# Nanobody swaps against a putative inactive receptor kinase from Triticinae

The target is a putative inactive receptor kinase from Triticinae, and the sequence shown may be one domain of it. The binder is a nanobody, and both chains are numbered sequentially from their first residue.

Target sequence: MADDTKSLILFLLLSSSSLCFGSESDILCLRSLQQSVIDPNSVLKSSWIFEYPREGYICPFIGVECWHPNENRVLSVHLHNLGLQGTFPQGLQHCSSMTHLDLSNNNFSGPIPDISWLNPYLTYLDLSYNNFSGEIPESIVNLEYLNVLNLQHN

Starting binder sequence: QVQLQESGGGLVQPGGSLRLSCAASGDISSFDIVGWYRQAPGHQRELVAVKINERGTDYTESVKGRFTISRDNARKMVYLQMNSLKPEDTAVYYCNAIKYVYVGGDPRAEHYWGQGTQVTVSS

Co-folded model of the target and the binder:
Amino acid sequence: MADDTKSLILFLLLSSSSLCFGSESDILCLRSLQQSVIDPNSVLKSSWIFEYPREGYICPFIGVECWHPNENRVLSVHLHNLGLQGTFPQGLQHCSSMTHLDLSNNNFSGPIPDISWLNPYLTYLDLSYNNFSGEIPESIVNLEYLNVLNLQHN
Amino acid sequence: QVQLQESGGGLVQPGGSLRLSCAASGDISSFDIVGWYRQAPGHQRELVAVKINERGTDYTESVKGRFTISRDNARKMVYLQMNSLKPEDTAVYYCNAIKYVYVGGDPRAEHYWGQGTQVTVSS
């Protein structure tokens, strides 16, 4: 209840085209990811500009692929070898249509969290060549469509 | 290289049914995602239905319960069964496929589109 006002303000900024709000979850996903990672090379800061939202504006973002270039629906996030740091970006839970996630060859650390609430359509997960620690979460078996899982060198 | 060709469009009365077919001219056994988009005059192309691998399906809200996507890998075909058609379903329907390829170890989505087939629902 306490955060309803903040959600309402964001909703009002997008309300002029209400049928477009089907993709606001994916925009929140990318905004939250950018805010939570440590980006020493300013790769995301320079590419992921949210100031003037329009249909498809996230699709040219570095590492982002959309289902179609005219919609804000994330198909893939590929942030390979960008010098990113921090813990696992929890904002990825909001990428409801994402099928591919690649965070490989960065400097992420800490545990891999329970990822059962990641997009159920996830087919590719690469977290290799980072500094993740701890046990592989049991919830990973619940990603029914997963074809590729790379966790080596952590 | 790979080409997608839609068929099965036409004129139908409201409440009627059509089945769209999408044939591939090359090897599609490696397609990771198949789908259907539609575009009405003066509108942007919108996602209608998608099938991920052999099991995952999703639909845009306005067609849930009326449309069914299916895939026949042996025949290199993708289908869209459209039931209880409404005038607002009038559009050009496009078959879409996505294949992930690896360039230098990085997965890249290759997008394939058909030429489209017209569906007109009118009384």
């Amino acid at each position: 209840m306490a955060d309803d006002t903040k959600s309402l303000i964001l909703f009002l900024l997008l309300s002029s085209s209400s049928l477009c709000f089907g993709s606001e979850s994916d925009i929140l996903c990318l905004r939250s990811l950018q805010q939570s990672v440590i980006d020493p090379n300013s790769v995301l800061k320079s590419s992921w500009i949210f100031e003037y939202p329009r249909e498809g504006y996230i699709c040219p973002f570095i590492g982002v692929e959309c289902w179609h270039p005219n919609e804000n629906r994330v198909l893939s996030v590929h942030l390979h070898n960008l010098g990113l740091q921090g813990t696992f970006p929890q904002g990825l839970q909001h990428c409801s249509s994402m099928t591919h996630l690649d965070l490989s060859n960065n400097n992420f650390s800490g545990p891999i969290p329970d990822i059962s609430w990641l997009n159920p359509y996830l087919t590719y997960l690469d977290l290799s060549y980072n500094n993740f620690s701890g046990e592989i979460p049991e919830s990973i078996v619940n990603l029914e469509y997963l074809n590729v899982l790379n966790l080596q060198h952590n | 290289q790979v080409q997608l060709q839609e068929s099965g469009g036409g004129l139908v009365q409201p409440g009627g049914s059509l089945r769209l077919s999408c044939a591939a001219s090359g090897d599609i056994s490696s397609f990771d995602i198949v789908g259907w988009y539609r575009q009405a005059p003066g509108h942007q192309r919108e996602l209608v239905a998608v099938k991920i691998n052999e099991r995952g399906t999703d639909y845009t809200e306005s067609v849930k319960g009326r449309f069914t996507i299916s895939r026949d890998n042996a025949r290199k075909m993708v289908y869209l069964q459209m039931n209880s058609l409404k005038p607002e379903d009038t559009a050009v329907y496009y078959c879409n496929a996505i294949k992930y390829v690896y360039v230098g170890g990085d997965p890249r989505a290759e997008h394939y589109w058909g030429q489209g087939t017209q569906v007109t629902v009118s009384s």

Every structure and every change in binding described here is computed; none has been measured.

## V50G + I52V + Y100L + D106G

The first step makes four swaps in the parent sequence, meaning the best design so far, here the starting one. In CDR2, V50 packs against the target's W67 and I52 against its Y121. In CDR3, Y100 packs on the target's L75 and H100 and hydrogen-bonds to S76, while D106 sits close to the target's D102, acid near acid.

Applied to the parent sequence, V50G + I52V + Y100L + D106G is predicted to disfavor binding strongly, so the parent stays. The model finds no placement of the variant that can be trusted, so there are no new contacts to read. A likely contributor is the loss of side-chain bulk and aromaticity at several contact points together, though the step cannot say which swap matters most.

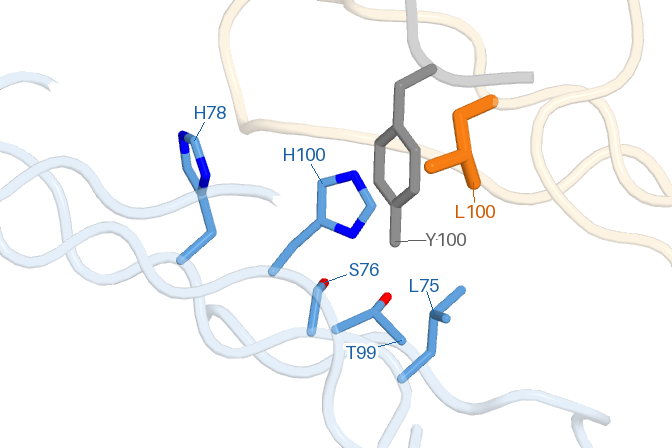
Close-up of Y100L, with the old side chain in gray, the new one in orange and the target's L75, S76, H78, T99 and H100 in blue. Each close-up shows one of several predicted models, with close polar atoms joined by dashes; only those that persist from model to model count as bonds in the text.

## P107L

This step makes one swap, in CDR3. P107 packs on the target's H78, H100 and Y124.

The predicted affinity of the binder for the target increases following P107L, with the parent sequence as reference. The swap is carried forward. L107 still packs on the target's H78 and Y124 but no longer on H100, and the neighboring D106 is no longer listed close to the target's D102. Relief of that repulsion between like charges may help, but the contacts explain the gain only in part.

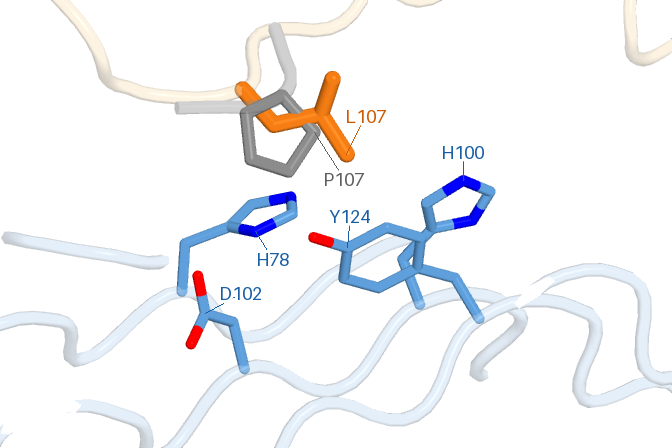
Close-up of P107L with the target's H78, H100, D102 and Y124.

## I33S + I52Q + Y100H + Y102S

Four swaps are made together. I33, in CDR1, packs on the target's W67, and I52 on its Y121. Y100 holds its place against the target's L75 and H100, with a hydrogen bond to S76, and Y102 only grazes the target's Y124.

For the I33S + I52Q + Y100H + Y102S variant, the interface with the target is predicted to bind far worse, and the parent sequence is kept. No reliable arrangement of the two chains emerges. All four replacements are more polar or smaller than the residues they replace, which probably suits a surface of aromatic and aliphatic side chains poorly. Their separate effects remain unknown.

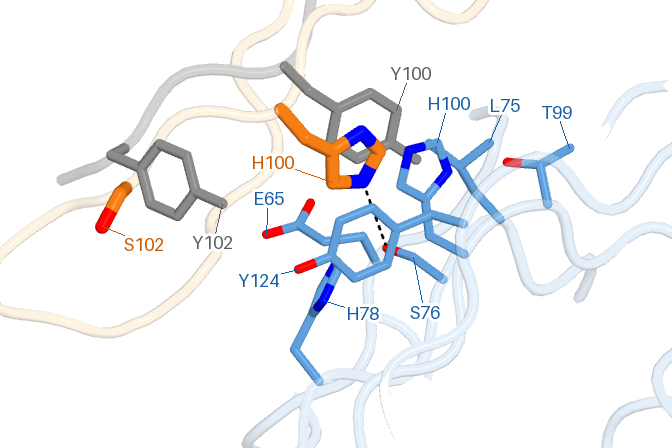
Close-up of Y100H and Y102S with the target's E65, L75, S76, H78, T99, H100 and Y124.

## R55Y + Y100N + A109K + H111F

R55, in CDR2, packs on the target's Y145 and hydrogen-bonds to that residue's backbone and to N147. Y100 makes the contacts already described. A109 uses its own backbone to hydrogen-bond to the target's E65, and H111 packs on the target's W67.

Binding-wise, the R55Y + Y100N + A109K + H111F variant is predicted to be severely impaired, and it is set aside. Its modelled pose is too uncertain to show what the new side chains touch. Y100N probably contributes by replacing an aromatic ring with a small polar group, but nothing here separates it from the other three swaps.

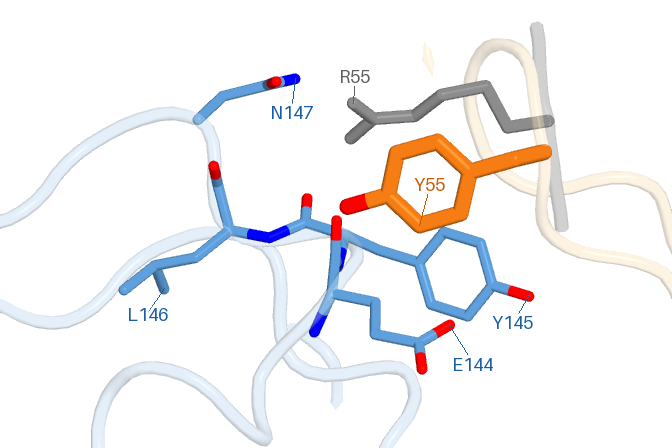
Close-up of R55Y, with the variant laid onto the earlier design's pose, and the target's E144, Y145, L146 and N147.

## G56D + R108Y

One swap falls in CDR2 and one in CDR3. G56 makes only slight contact with the target's Y145, and R108 comes just within reach of the target's E65.

Compared with the parent sequence, G56D + R108Y is predicted to be much worse, and the parent remains in place. Again the model offers no dependable complex. R108Y removes a positive charge near the acidic E65, a plausible cost, but the new aspartate at position 56 could be equally to blame.

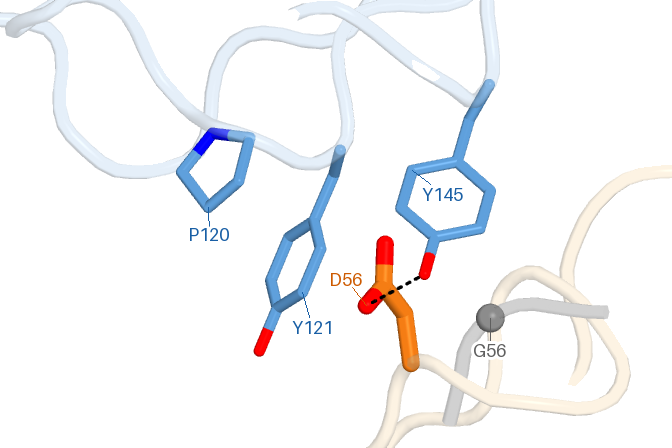
Close-up of G56D with the target's P120, Y121 and Y145.

## Y100F + V103R + D106T + E110Q

All four swaps lie in CDR3. Y100 packs on the target's L75 and H100 and hydrogen-bonds to S76. D106 lightly touches the target's H80. V103 and E110 have no steady contact with the target.

Applied to the parent sequence, Y100F + V103R + D106T + E110Q is predicted to favor binding, and all four swaps are carried forward. F100 keeps the packing on L75 and H100 but gives up the hydrogen bond to S76. T106 now packs on the target's H78 and hydrogen-bonds to D102. R108, itself unchanged, gains a salt bridge with the target's E65 as well as packing and a hydrogen bond to H78, while L107 loses its packing on H78. Replacing an acid near D102 with a neutral, polar residue is a likely benefit, although the credit cannot be divided among the four.

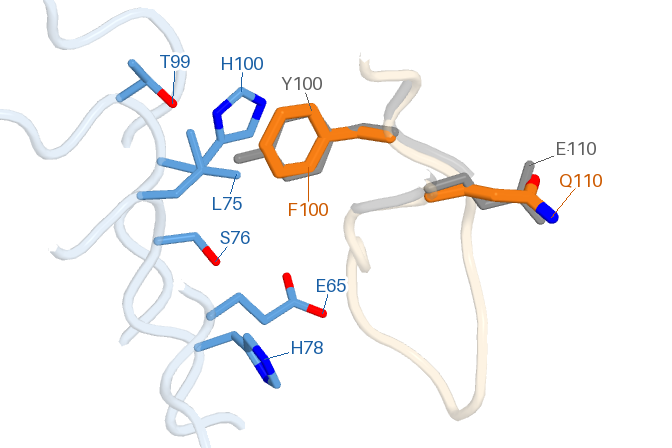
Close-up of Y100F and E110Q with the target's E65, L75, S76, H78, T99 and H100.

## N53A + F100Q + G105L + T106Y

N53, in CDR2, brushes the target's T123, Y145 and N147. In CDR3, F100 packs on the target's L75 and H100, G105 is barely in contact with H80, and T106 packs on H78 and hydrogen-bonds to D102.

The predicted affinity of the binder for the target decreases sharply following N53A + F100Q + G105L + T106Y, with the parent sequence as reference. The parent is retained. The predicted complex is too poorly defined for contacts to be assigned. F100Q exchanges a nonpolar ring for a polar chain, which probably weakens the packing at this site, but the other swaps may matter as much.

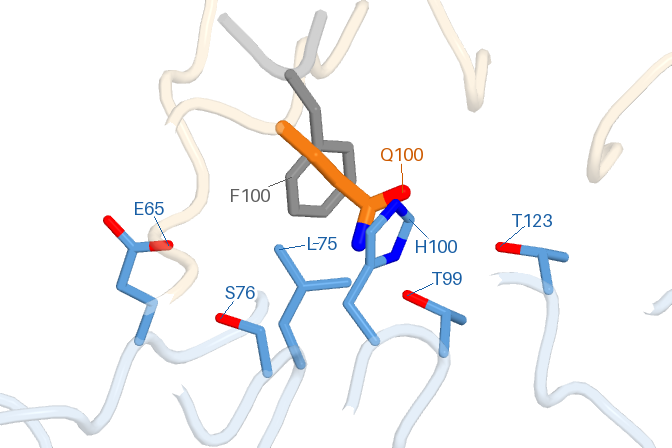
Close-up of F100Q, with the variant laid onto the earlier design's pose, and the target's E65, L75, S76, T99, H100 and T123.

## F100L + T106I

This step changes two CDR3 residues. F100 packs on the target's L75 and H100; T106 packs on H78 and hydrogen-bonds to D102.

For the F100L + T106I variant, the interface with the target is predicted to bind far worse, so neither swap is kept. No trustworthy pose is available. Leucine is nonpolar like phenylalanine but has no aromatic ring, and isoleucine cannot make threonine's side-chain hydrogen bond. Either loss could contribute.

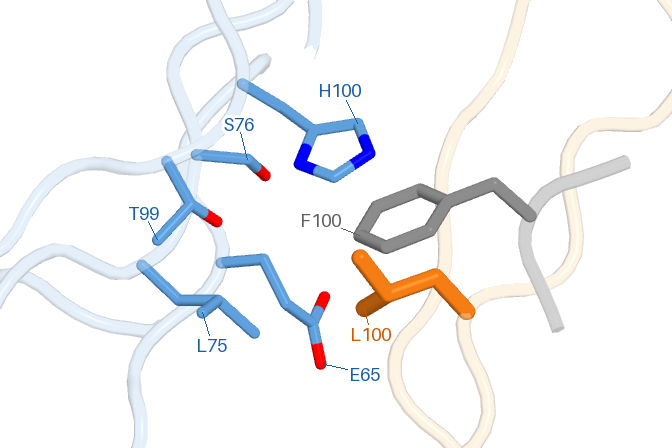
Close-up of F100L with the target's E65, L75, S76, T99 and H100.

## F100W + R108H

F100 is changed once more, this time alongside R108. F100 packs on the target's L75 and H100. R108 forms a salt bridge with the target's E65 and both packs on and hydrogen-bonds to H78.

Binding-wise, the F100W + R108H variant is predicted to be impaired, and the parent sequence stands. Here the contacts can be read. W100 packs on the target's L75, S76 and H100 and adds a hydrogen bond to H100. H108 keeps only a hydrogen bond to E65, and T106 loses its contacts with H78 and D102, while L107 regains packing on H78. The extra contacts at W100 do not offset the decline; a weaker charge interaction with E65 is a likely part of it.

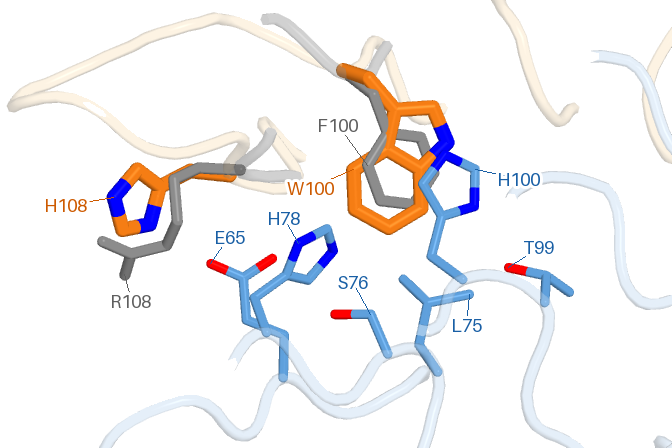
Close-up of F100W and R108H with the target's E65, L75, S76, H78, T99 and H100.

## E54D + G56L

Both swaps are in CDR2. E54 has no steady contact with the target, and G56 makes only marginal contact with the target's Y145.

Compared with the parent sequence, E54D + G56L is predicted to be better, and both swaps are carried forward. D54 still has no steady contact. L56 packs on the target's P120, Y121 and Y145, and the framework residue R45 gains packing on H68. The likely reason is that leucine offers a nonpolar side chain to a largely nonpolar and aromatic patch where glycine offers none, though E54D is not tested separately.

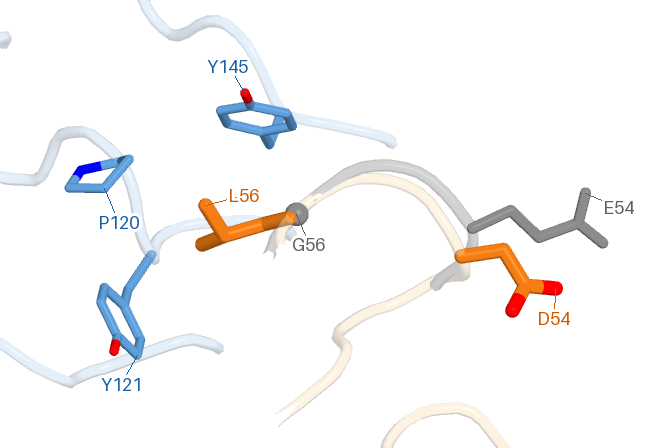
Close-up of G56L and E54D with the target's P120, Y121 and Y145.

## R55N + F100R + R108L + A109Y

R55 packs on the target's Y145 and hydrogen-bonds to the backbone of E144. F100 packs on L75 and H100. R108 holds its salt bridge with E65 and its contacts with H78, and the backbone of A109 hydrogen-bonds to E65.

Applied to the parent sequence, R55N + F100R + R108L + A109Y is predicted to disfavor binding strongly. The parent is unchanged. The model does not settle on a usable pose. R108L removes the charge that pairs with E65, and F100R puts a charge where a nonpolar ring had packed; both are reasonable suspects, and neither is isolated.

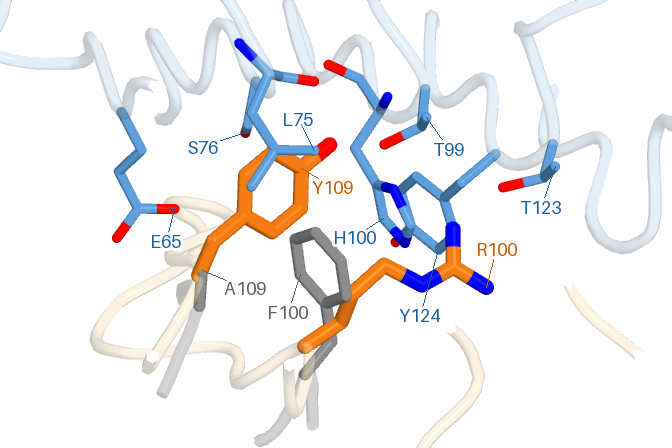
Close-up of A109Y and F100R, with the variant laid onto the earlier design's pose, and the target's E65, L75, S76, T99, H100, T123 and Y124.

## D58L + T106S

D58, in CDR2, packs on the target's Y121 and hydrogen-bonds to it. T106 packs on H78 and hydrogen-bonds to D102.

The predicted affinity of the binder for the target decreases following D58L + T106S, with the parent sequence as reference, so the swaps are dropped. L58 still packs on Y121 but has no hydrogen bond to it. S106 keeps the hydrogen bond to D102 but not the packing on H78, consistent with serine lacking threonine's methyl group. Nearby, I52 loses its packing on Y121 and L56 its packing on P120. The two swaps probably share the cost, in unknown proportions.

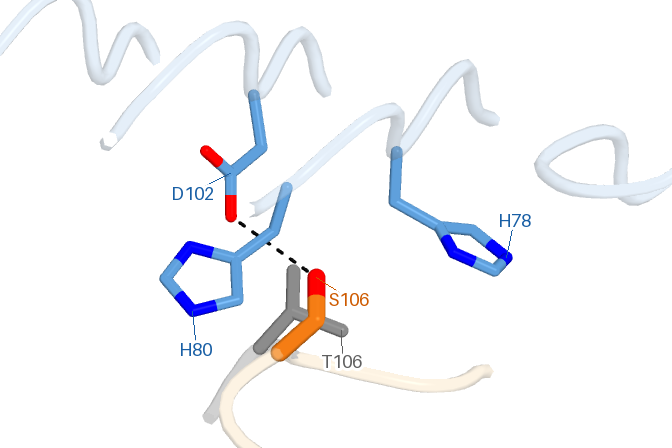
Close-up of T106S with the target's H78, H80 and D102.

## L56G + D58K + T106D + L107P

This step returns positions 56 and 107 to their starting residues and changes two others. L56 packs on the target's P120, Y121 and Y145; D58 packs on and hydrogen-bonds to Y121; T106 contacts H78 and D102; and L107 packs on H100 and Y124.

For the L56G + D58K + T106D + L107P variant, the interface with the target is predicted to bind far worse, and the parent sequence is kept. G56 barely meets Y145, and K58 packs on Y121 without the hydrogen bond. D106 lies near D102, so like charges again face each other. P107 packs on H78, H100 and Y124, and its backbone hydrogen-bonds to H78, but R108 loses its own contacts with H78. Lost packing at position 56 and charge repulsion at 106 are the likeliest costs, still not separable.

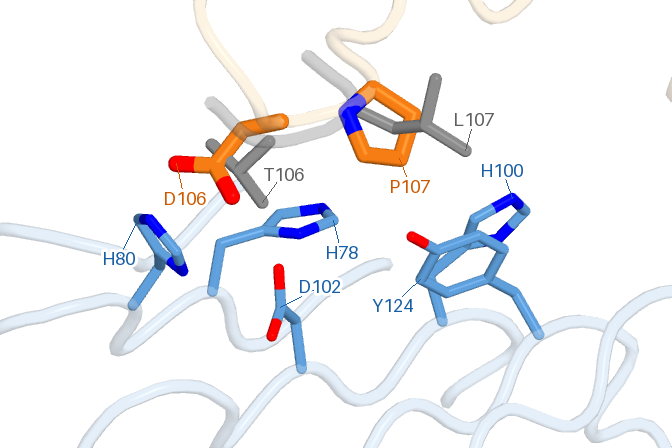
Close-up of L107P and T106D with the target's H78, H80, H100, D102 and Y124.

## R108I + A109L

Two neighboring CDR3 residues change. R108 forms the salt bridge with the target's E65 and contacts H78, while A109 hydrogen-bonds to E65 through its backbone.

Binding-wise, the R108I + A109L variant is predicted to be severely impaired, and it is not adopted. No contacts can be assigned with confidence. Isoleucine cannot replace arginine's charge beside E65, a probable cause, though the larger side chain at position 109 may also interfere.

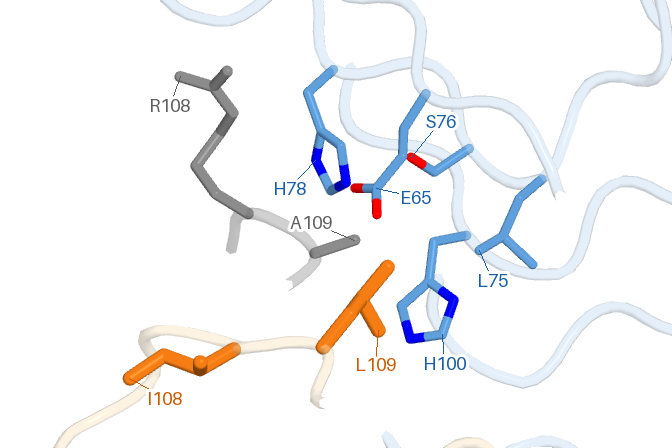
Close-up of A109L and R108I with the target's E65, L75, S76, H78 and H100.

## S30R

The single swap here is in CDR1, where S30 has no steady contact with the target.

Compared with the parent sequence, S30R is predicted to be equivalent, and the parent is retained. R30 has no steady contact either, which fits the absence of a clear effect: an added positive charge probably counts for little where it meets no partner.

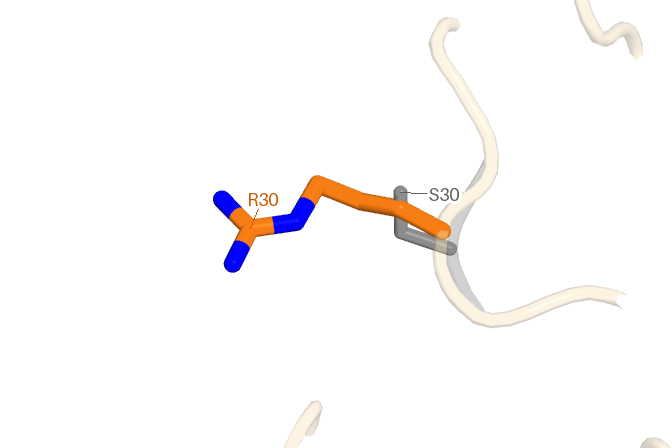
Close-up of S30R, with no target residue close enough to be drawn.

## The best design

The best design overall is the one reached with E54D + G56L. It also carries P107L and Y100F + V103R + D106T + E110Q, and it is predicted to bind far better than the starting sequence, through a confidently modelled interface.

Final binder sequence: QVQLQESGGGLVQPGGSLRLSCAASGDISSFDIVGWYRQAPGHQRELVAVKINDRLTDYTESVKGRFTISRDNARKMVYLQMNSLKPEDTAVYYCNAIKFVYRGGTLRAQHYWGQGTQVTVSS

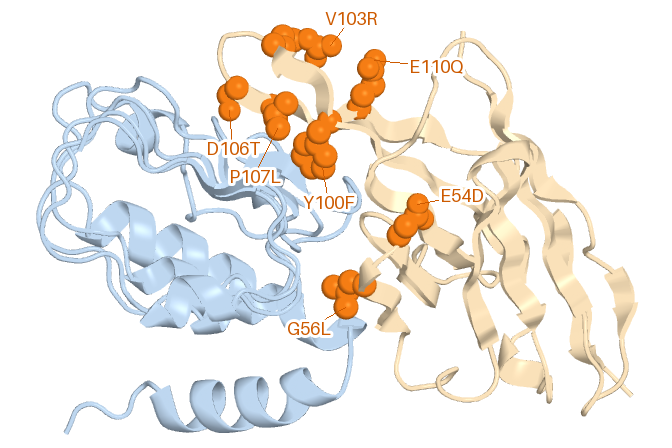
The whole final complex, with the target in pale blue, the binder in pale orange and the side chains that differ from the start shown as orange spheres.

## What this target wants from a binder

The predictions favor a nonpolar aromatic residue at position 100, packed against the target's L75 and H100. Phenylalanine is present in the best design. Leucine, histidine, asparagine, glutamine and arginine all appear in variants that fare far worse, and tryptophan in one that fares worse, but always alongside other swaps. Whether phenylalanine itself improves on tyrosine is therefore unresolved.

Position 108 appears to need arginine, whose positive charge can pair with the target's E65. Tyrosine, histidine, leucine and isoleucine all coincide with losses, though never alone. Next to it, A109 is best left small: lysine, tyrosine and leucine each occur in variants that fail badly, again in company.

At position 106, threonine combines packing on the target's H78 with a hydrogen bond to D102. An acid there risks repulsion from D102, while serine, isoleucine and tyrosine all accompany poorer predictions. Leucine at 107 has the clearest support, because P107L improves the prediction on its own.

In CDR2, a nonpolar side chain at position 56 can cover the target's P120, Y121 and Y145. Leucine does so in the best design; glycine makes little contact there, and aspartate appears in a much poorer variant. D58 is worth keeping for its hydrogen bond to Y121, which both leucine and lysine lose. R55 also merits caution, since its two replacements, tyrosine and asparagine, occur only in failed combinations.

Around the target's W67, the best design keeps the nonpolar residues I33, V50, I52 and I98, together with H111. Swaps to smaller or more polar residues at 33, 50 and 52 appear only in variants that fare far worse, so the evidence there is suggestive rather than specific. Position 30, by contrast, lies away from steady contact, and changing it alone offers no predicted gain.